Engineer: The starting design is a nanobody against a histidine-containing phosphotransfer protein from a monocot plant.

Target: MAATALREQLNGLVNSMFAEGLLDQQFQQLQMLQDGSTPGFVAEVVTLFCEDSERILTELTKLMDQALVDYSKVDAYVHQLKGSSSSVGAQNVKLACIQFRQFCEENNKEGCVRALNVVKHEYYRLRSKFETMLQLESRIQAYENKQQN

Starting binder: EVQLVESGGGVVQPGRSLRLSCAASGFTLSDYIMHWVRQAPGKGLEWIGNIISENFIIYNPSLKSLVTISRDDSTNTLYLQMNSLRAEDTAIYYCARLGEDLIVTLEPRPALDYWGKGTLVTVSS

Folding the sequences together gives this model.
């Protein structure tokens, strides 16, 4: 049926995200907590992650546009984004944050600008996949609610 | 020196609410992911939730409706609000800090590098 086809699409998407390194094993832990009793848990966490990440990237962009970079503030925001990425299993964003923090420690503006661009690229690539994932989960939930009624 | 001190525990009647505090010293709370964990008598550790930022808090789904985690950065204090307490909520409650690896843990793990001594909450029937 349509729900079975949607679940195959969802599984294929998530498997590709693991294969591409977009997700790591922490995401599997979130999926296990959703298993059976809380169908909206992963969607909630992913939504919070995207909202938090957008806020942080906006602030980082402002800080890096200044002629004299406040590396202490930049590092604090990158540390927060690294934490957020770890919480959802966003492996490539997390790794980009680790590299960014190294440039912050060196007060290397050119390195930090490049690192911010890498973080943005990895984040928006991930966000696109998460948006598709959430759409599939919503459609599956709609079919399953009709079946229960 | 990094220290975490929980307080606010005690004996409460079922159905009542209680707010626990965790005073942090030696580091800035907002720089770290902080966790609440509890241990009921004779049981293992149970993860309650964590706070990643003021707008990003993750709860154990089984406890989500009963608890609220918050922090006050001006006093460097973490809070756990618990509502509608039941006898099974009797436990020692701990706050803990996630180490530099910043791996979210859904169970107590070695990555939680500093723990408080805990505060006992007893819900008497």
């Amino acid at each position: 049926m349509a729900a079975t086809a949607l679940r195959e699409q969802l599984n294929g998407l998530v498997n590709s995200m693991f294969a591409e390194g977009l997700l790591d094993q922490q995401f599997q832990q979130l999926q296990m907590l959703q298993d059976g009793s809380t169908p909206g848990f992963v969607a909630e966490v992913v939504t919070l992650f995207c909202e938090d990440s957008e806020r942080i990237l906006t602030e980082l962009t402002k800080l890096m546009d200044q002629a004299l970079v406040d590396y202490s503030k930049v590092d604090a925001y990158v540390h927060q984004l690294k934490g957020s990425s770890s919480s959802v299993g966003a492996q490539n964003v997390k790794l980009a944050c680790i590299q960014f923090r190294q440039f912050c420690e060196e007060n290397n503006k050119e390195g930090c600008v490049r690192a911010l661009n890498v973080v943005k690229h990895e984040y928006y690539r991930l966000r696109s996949k998460f948006e598709t994932m959430l759409q599939l989960e919503s459609r599956i939930q709609a079919y399953e609610n009709k079946q229960q009624n | 020196e990094v220290q975490l001190v929980e307080s606010g525990g005690g004996v409460v009647q079922p159905g009542r609410s209680l707010r626990l505090s965790c005073a942090a010293s030696g580091f800035t709370l907002s720089d770290y992911i902080m966790h609440w964990v509890r241990q009921a008598p004779g049981k293992g550790l149970e993860w309650i939730g964590n706070i990643i930022s003021e707008n990003f808090i993750i709860y154990n789904p089984s406890l989500k409706s009963l608890v609220t985690i918050s922090r006050d950065d001006s006093t460097n204090t973490l809070y756990l609000q618990m509502n509608s307490l039941r006898a099974e909520d009797t436990a020692i409650y701990y706050c803990a800090r996630l180490g530099e690896d910043l791996i979210v843990t859904l169970e107590p793990r070695p990555a939680l590098d500093y723990w408080g001594k805990g505060t006992l909450v007893t819900v008497s029937s």

How does it sit?

Analyst: Every structure and binding outcome here is predicted by computation, not measured. Numbering runs sequentially along each chain rather than by an antibody scheme.

The binder lies against a mostly helical surface. In its CDR2 loop, Phe56 and Ile58 cover a hydrophobic patch including target Phe41, Val45, Leu48 and Phe49, while binder Ile52 rests on the target's small Gly83, Ser84 and Ser87. CDR1 reaches target His79 and Gly83, and CDR3 reaches target Gln26, Leu33 and Arg101. From the framework, Pro61 meets target Leu33, Thr38 and Phe41, and Lys64 forms a salt bridge with target Glu44. This design is the baseline until a variant scores above it.

Engineer: What happens with p.Phe56Trp and p.Val104Ala in the binder?

Analyst: Phe56 lies against target Val45, Leu48, Phe49, Asp52 and Ser84, and binder Val104 against target Gln26 and Ser87. Computed binding goes down sharply, and no reliable pose emerges. Tryptophan may be too bulky, or alanine too small.

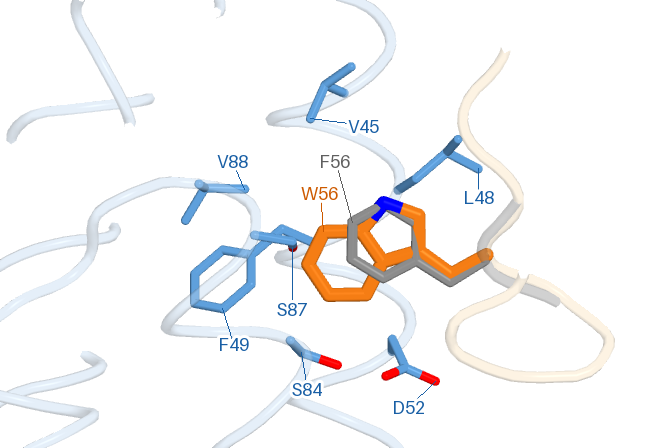
The p.Phe56Trp replacement is overlaid on the baseline pose near target Leu48 and Phe49, with the old side chain gray, the new one orange and target residues blue. Here and below, any dashes link polar atoms that lie close in one sampled model; a bond that most other predictions lack is treated as absent in the text.

Engineer: And p.Ile33Val with p.Asn55Asp?

Analyst: Binder Ile33 covers target Gly83, and binder Asn55 grazes target Leu48. The variant is predicted to bind far worse, with its placement uncertain. Valine may leave a gap over the glycine, or aspartate may repel target Asp52.

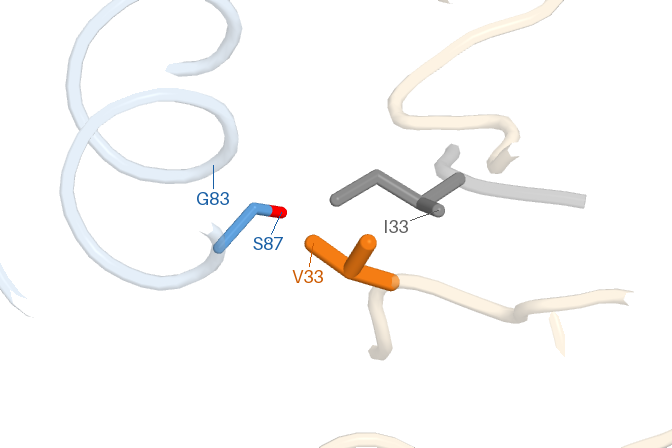
The p.Ile33Val replacement is shown with target Gly83 and Ser87.

Engineer: How about p.Ile52Met with p.Glu100Thr?

Analyst: Ile52 sits on target Gly83, Ser84 and Ser87, while binder Glu100 pairs with target Arg101. This scores far below the baseline and has no dependable pose. Either methionine's flexibility or removing the salt bridge could be responsible.

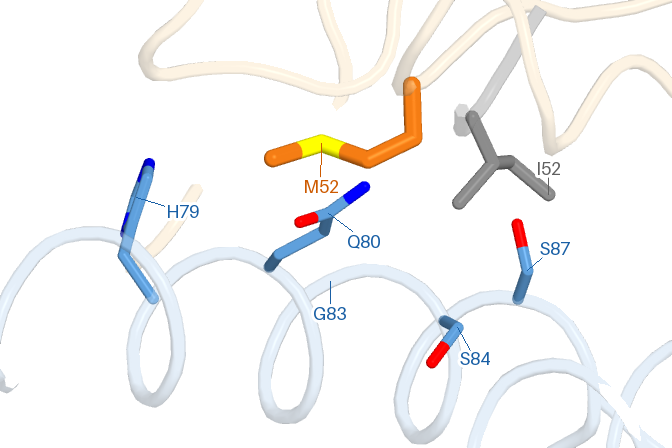
The p.Ile52Met replacement appears beside target Gly83, Ser84 and Ser87.

Engineer: What do p.Ile52Gln and p.Leu102Ser do?

Analyst: They replace that same isoleucine and a leucine with no consistent target contact. Computed binding goes down. Binder Gln52 lies on target Gln80 and Gly83 and hydrogen-bonds to the former's backbone, but the pose shifts. Binder Trp47 gains target Leu33, while binder Ser53, Phe56 and Pro61 lose target Asp52, Val45 and Thr38, respectively. The losses plausibly outweigh the gains.

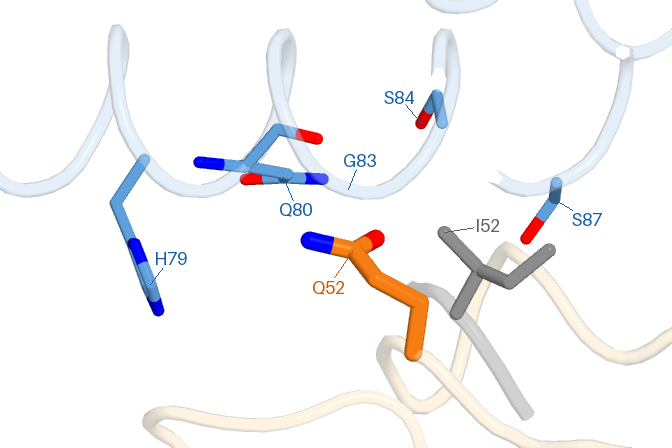
The p.Ile52Gln replacement is drawn with target Gln80, Gly83 and Ser84.

Engineer: And p.Phe56Val with p.Ile103Met?

Analyst: Phe56 covers the hydrophobic patch, and binder Ile103 brushes target Ser86. The pair is predicted to bind much worse and cannot be placed reliably. Valine probably cannot span the ring's footprint, though methionine may contribute too.

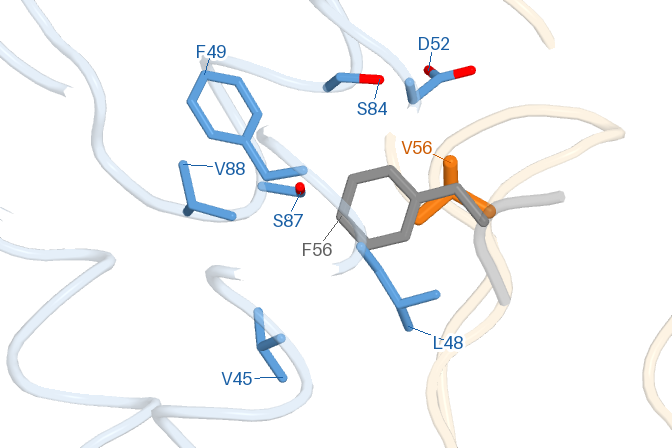
The p.Phe56Val replacement is shown against target Val45, Leu48 and Phe49.

Engineer: What about p.Ile52His with p.Ser53Lys?

Analyst: Ile52 lies over target Gly83 and the nearby serines, and binder Ser53 hydrogen-bonds to target Asp52. Computed binding goes far down, leaving no clear pose. The larger side chains may not fit where the loop approaches the helices.

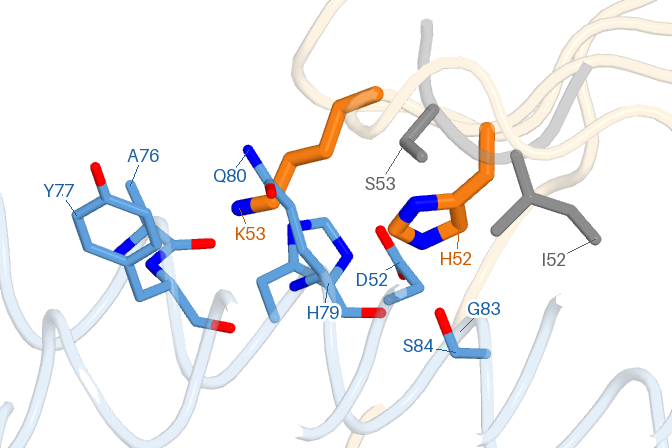
Both p.Ile52His and p.Ser53Lys are overlaid on the baseline pose near target Asp52, Gln80 and Gly83.

Engineer: And p.Ser53Asn with p.Phe56Thr?

Analyst: Both original residues touch target Asp52, and the ring also covers the hydrophobic patch. The variant scores far below the baseline, without a trustworthy pose. Lost nonpolar surface is a likely cause, although a disturbed hydrogen bond could also matter.

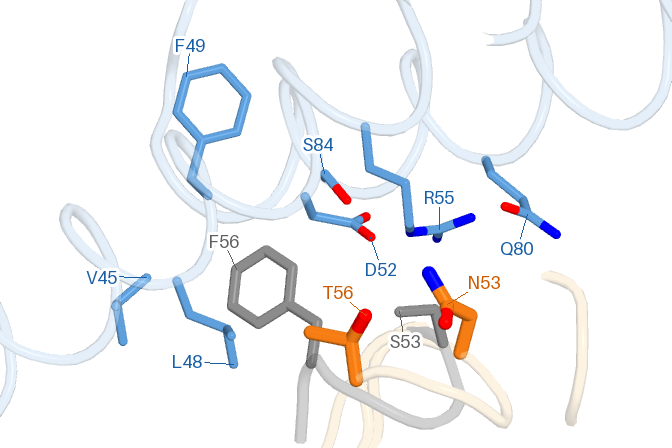
Both p.Phe56Thr and p.Ser53Asn appear with target Leu48, Phe49 and Asp52.

Engineer: How does p.Ser53Lys fare with p.Asn55Met?

Analyst: The serine bonds to target Asp52, and the asparagine just reaches target Leu48. This is predicted to bind far worse, and its position is unresolved. Lysine complements aspartate in charge, but may be too long to stand in for serine. Its effect is not isolated.

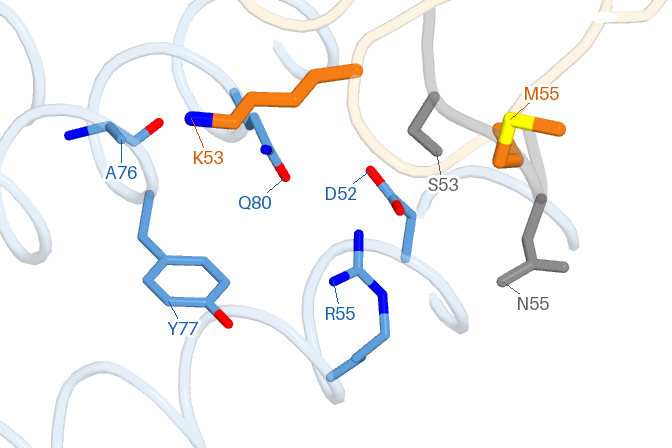
Both p.Ser53Lys and p.Asn55Met are overlaid on the baseline pose near target Asp52, Arg55 and Gln80.

Engineer: What about p.Ile52Ser with p.Val104Tyr?

Analyst: Both original residues meet target Ser87, with the isoleucine also on Gly83 and Ser84 and the valine on Gln26. Computed binding goes down steeply, and no convincing pose remains. Serine may cover too little, or tyrosine may crowd its surroundings.

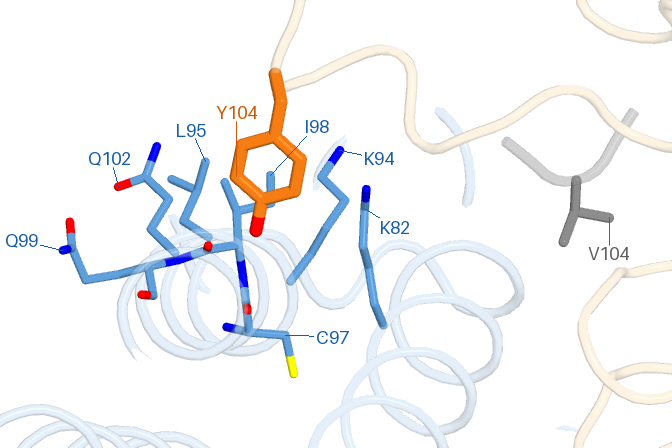
The p.Val104Tyr replacement is overlaid on the baseline pose, with target Lys82, Lys94 and Ile98 drawn.

Engineer: And p.Ile52Asn with p.Arg109Gln?

Analyst: Ile52 covers the surface around target Gly83, whereas binder Arg109 has no lasting contact. The pair scores far below the baseline, with no reliable placement. Suspicion falls on the polar asparagine, though an indirect effect through CDR3 is possible.

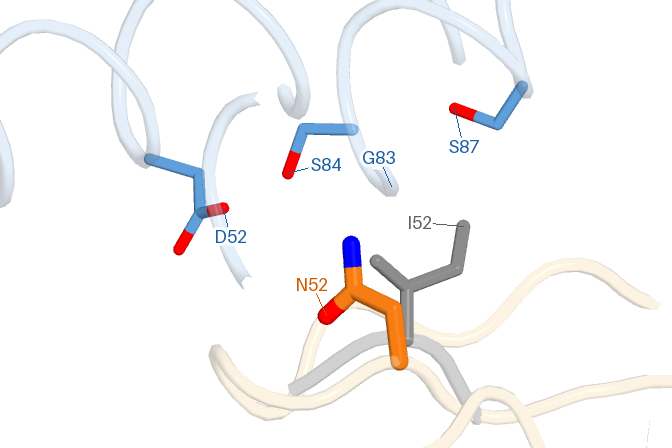
The p.Ile52Asn replacement is overlaid on the baseline pose beside target Gly83, Ser84 and Ser87.

Engineer: What do p.Asn55Arg and p.Ile103Val do?

Analyst: The original residues only skim target Leu48 and Ser86, respectively. Computed binding goes up, and both replacements enter the baseline. Binder Arg55 lies against the target's own Arg55, and binder Val103 grazes target Gln26. Arginines can stack despite their like charges, and nearby target Asp52 might ease the repulsion, but the contacts do not clearly explain the gain.

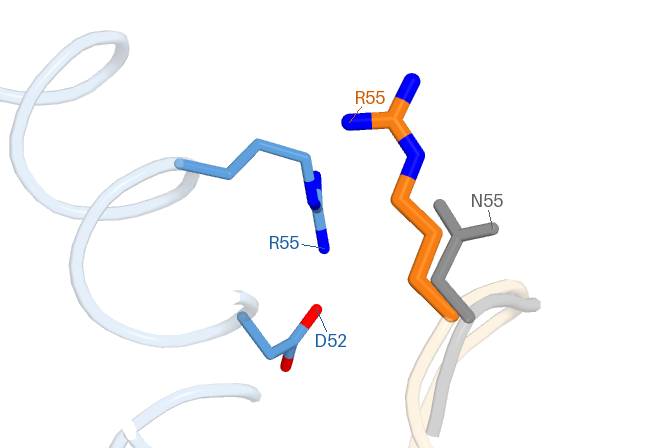
The p.Asn55Arg replacement is shown with target Asp52 and Arg55.

Engineer: How about p.Ile52Leu with p.Leu102Gly?

Analyst: In this baseline, Ile52 touches target Ser84 and Ser87, and binder Leu102 touches target Ser86. The variant is predicted to bind better, so both carry forward. Binder Leu52 rests on target Gln80, Gly83 and Ser84, while binder Gly102 makes no consistent contact. Binder Phe56 trades target Val45 for Ser87, and binder Ser53 loses its bond to target Asp52. Leucine may fit better while staying branched and nonpolar, or glycine may let CDR3 relax.

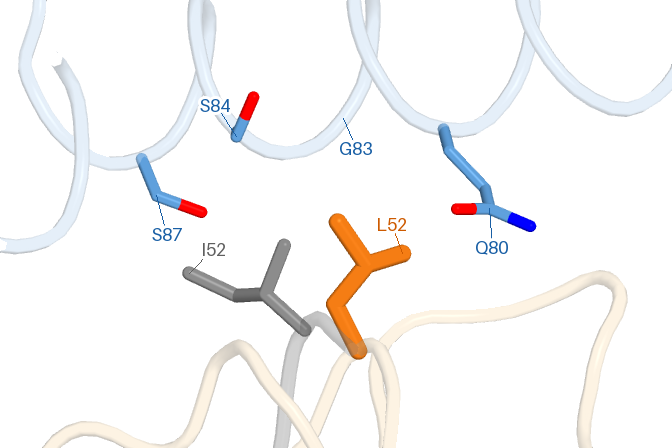
The p.Ile52Leu replacement appears with target Gln80, Gly83, Ser84 and Ser87.

Engineer: And p.Tyr59Arg with p.Glu100Phe?

Analyst: Tyr59 brushes target Phe41, and binder Glu100 now forms a salt bridge with target Lys82. This scores below the baseline. The pose shifts, with binder Arg59 still only brushing Phe41. Binder Phe100 meets target His79, Lys82, Ile98 and Arg101, with a backbone hydrogen bond to Lys82. That largely basic surface may prefer an acid, even though the ring touches more of it.

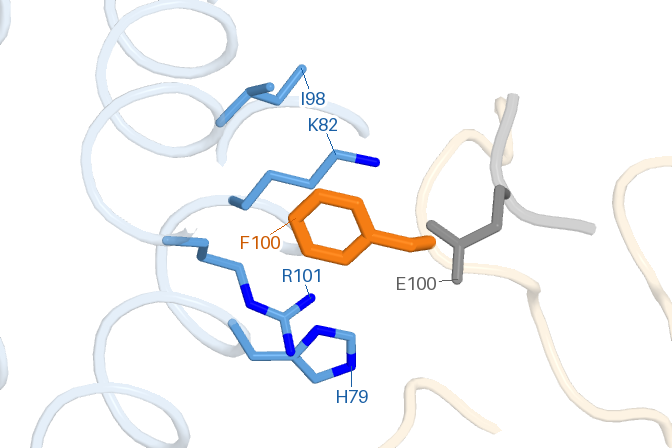
The p.Glu100Phe replacement is drawn with target His79, Lys82, Ile98 and Arg101.

Engineer: What about p.Phe56Ser with p.Val103Tyr?

Analyst: Phe56 contacts target Leu48, Phe49, Ser84 and Ser87, and binder Val103 rests on target Gln26. Computed binding goes down heavily, with no dependable pose. Serine probably leaves the hydrophobic patch uncovered, and tyrosine's bulk may add to the cost.

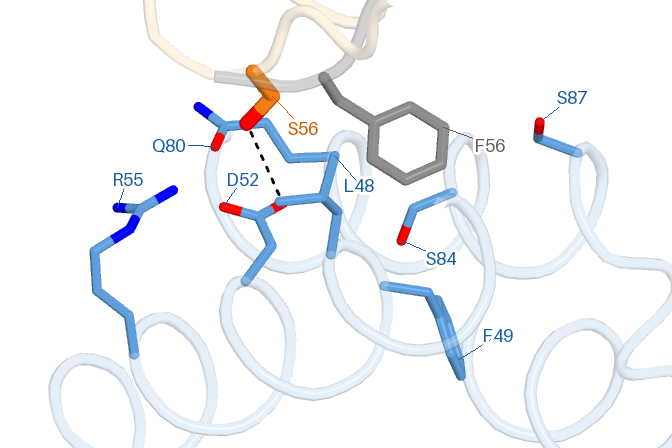
The p.Phe56Ser replacement is shown with target Leu48, Phe49, Ser84 and Ser87.

Engineer: And p.Val104Leu with p.Pro110Asn?

Analyst: Val104 makes a backbone hydrogen bond to target Gln26, and binder Pro110 has no regular partner on the target. The variant scores above the baseline and takes its place. Binder Leu104 reaches target Gln29 and Leu30, although binder Val103 and Leu106 stop packing against target Gln26 and Leu33, respectively. Leucine's extra reach may help, as might freeing the backbone from proline.

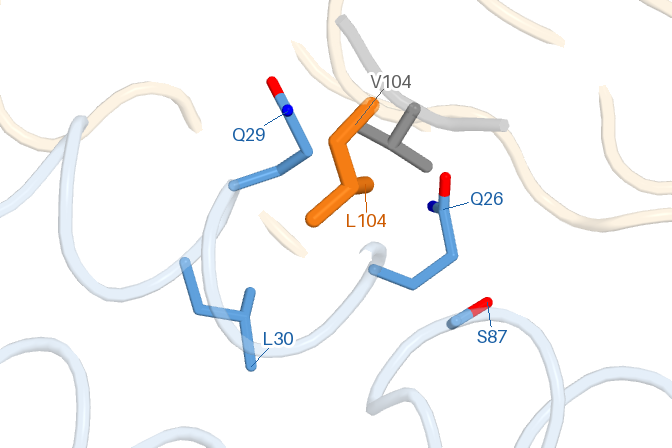
The p.Val104Leu replacement appears with target Gln26, Gln29 and Leu30.

Engineer: What happens with p.Leu52Thr and p.Phe56Tyr?

Analyst: Leu52 sits on target Gln80, Gly83 and Ser84, and binder Phe56 on target Leu48, Phe49, Asp52, Ser84 and Ser87. The pair is predicted to bind far worse. In a different pose, binder Thr52 meets target Ser86 and Ser87, while binder Tyr56 hydrogen-bonds to target Asp52 and lies over Gly83, Ser84 and Ser87. That bond seems poor compensation for the ring leaving the hydrophobic patch.

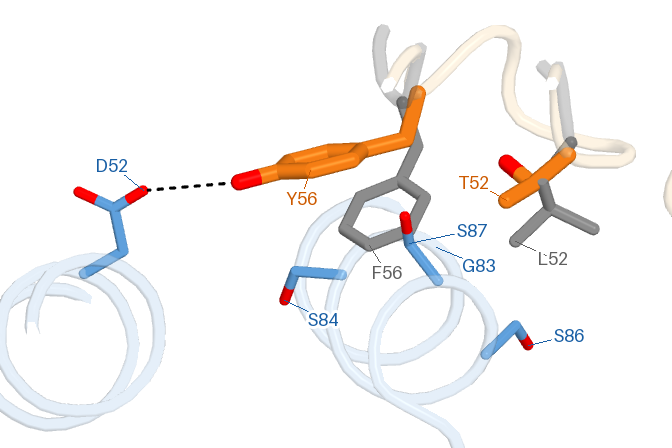
Both p.Phe56Tyr and p.Leu52Thr are shown near target Asp52, Gly83 and Ser87, with the old binder overlaid on the new pose.

Engineer: Which design is best overall?

Analyst: The one carrying p.Ile52Leu, p.Asn55Arg, p.Leu102Gly, p.Ile103Val, p.Val104Leu and p.Pro110Asn. It is predicted to bind far better than the start, with a confidently modelled interface.

Final binder: EVQLVESGGGVVQPGRSLRLSCAASGFTLSDYIMHWVRQAPGKGLEWIGNILSERFIIYNPSLKSLVTISRDDSTNTLYLQMNSLRAEDTAIYYCARLGEDGVLTLEPRNALDYWGKGTLVTVSS

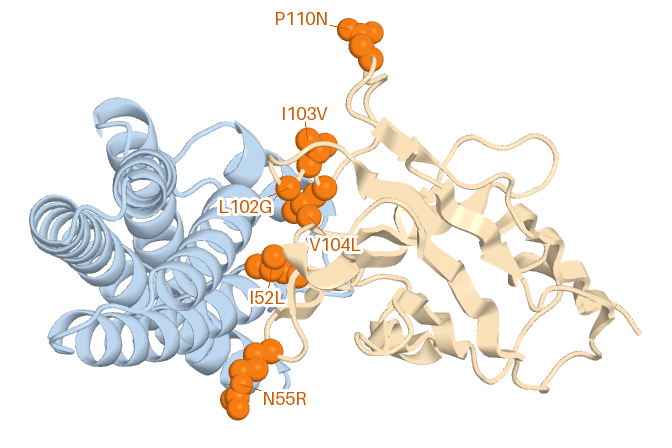
The whole final complex shows the target in pale blue and the binder in pale orange, with side chains that differ from the start as orange spheres.

Engineer: What does this target want from a binder?

Analyst: The predictions favor a nonpolar center: binder Phe56 on target Leu48 and Phe49, binder Ile58 on target Phe41 and Val45, and binder Ile33 and Leu52 over target Gly83. Framework Trp47 and Pro61 extend that surface to target Leu33, and binder Leu104 to target Leu30.

Around it, the favored design pairs binder Lys64 with target Glu44 and binder Glu100 with target Lys82, and lays binder Arg55 against target Arg55. The backbones of binder Asp31 and Gly102 hydrogen-bond to target His79 and Gln26, respectively, and binder Thr105 bonds to target Gln29.

Because replacements come in pairs, individual preferences remain inferences. For the binder, the predictions favor phenylalanine at 56, leucine or isoleucine at 52, a small serine at 53, an acid at 100 and a medium aliphatic side chain at 104. They argue against polar residues or methionine at 52, larger residues at 53, and shrinking, enlarging or adding a hydroxyl to the side chain at 56.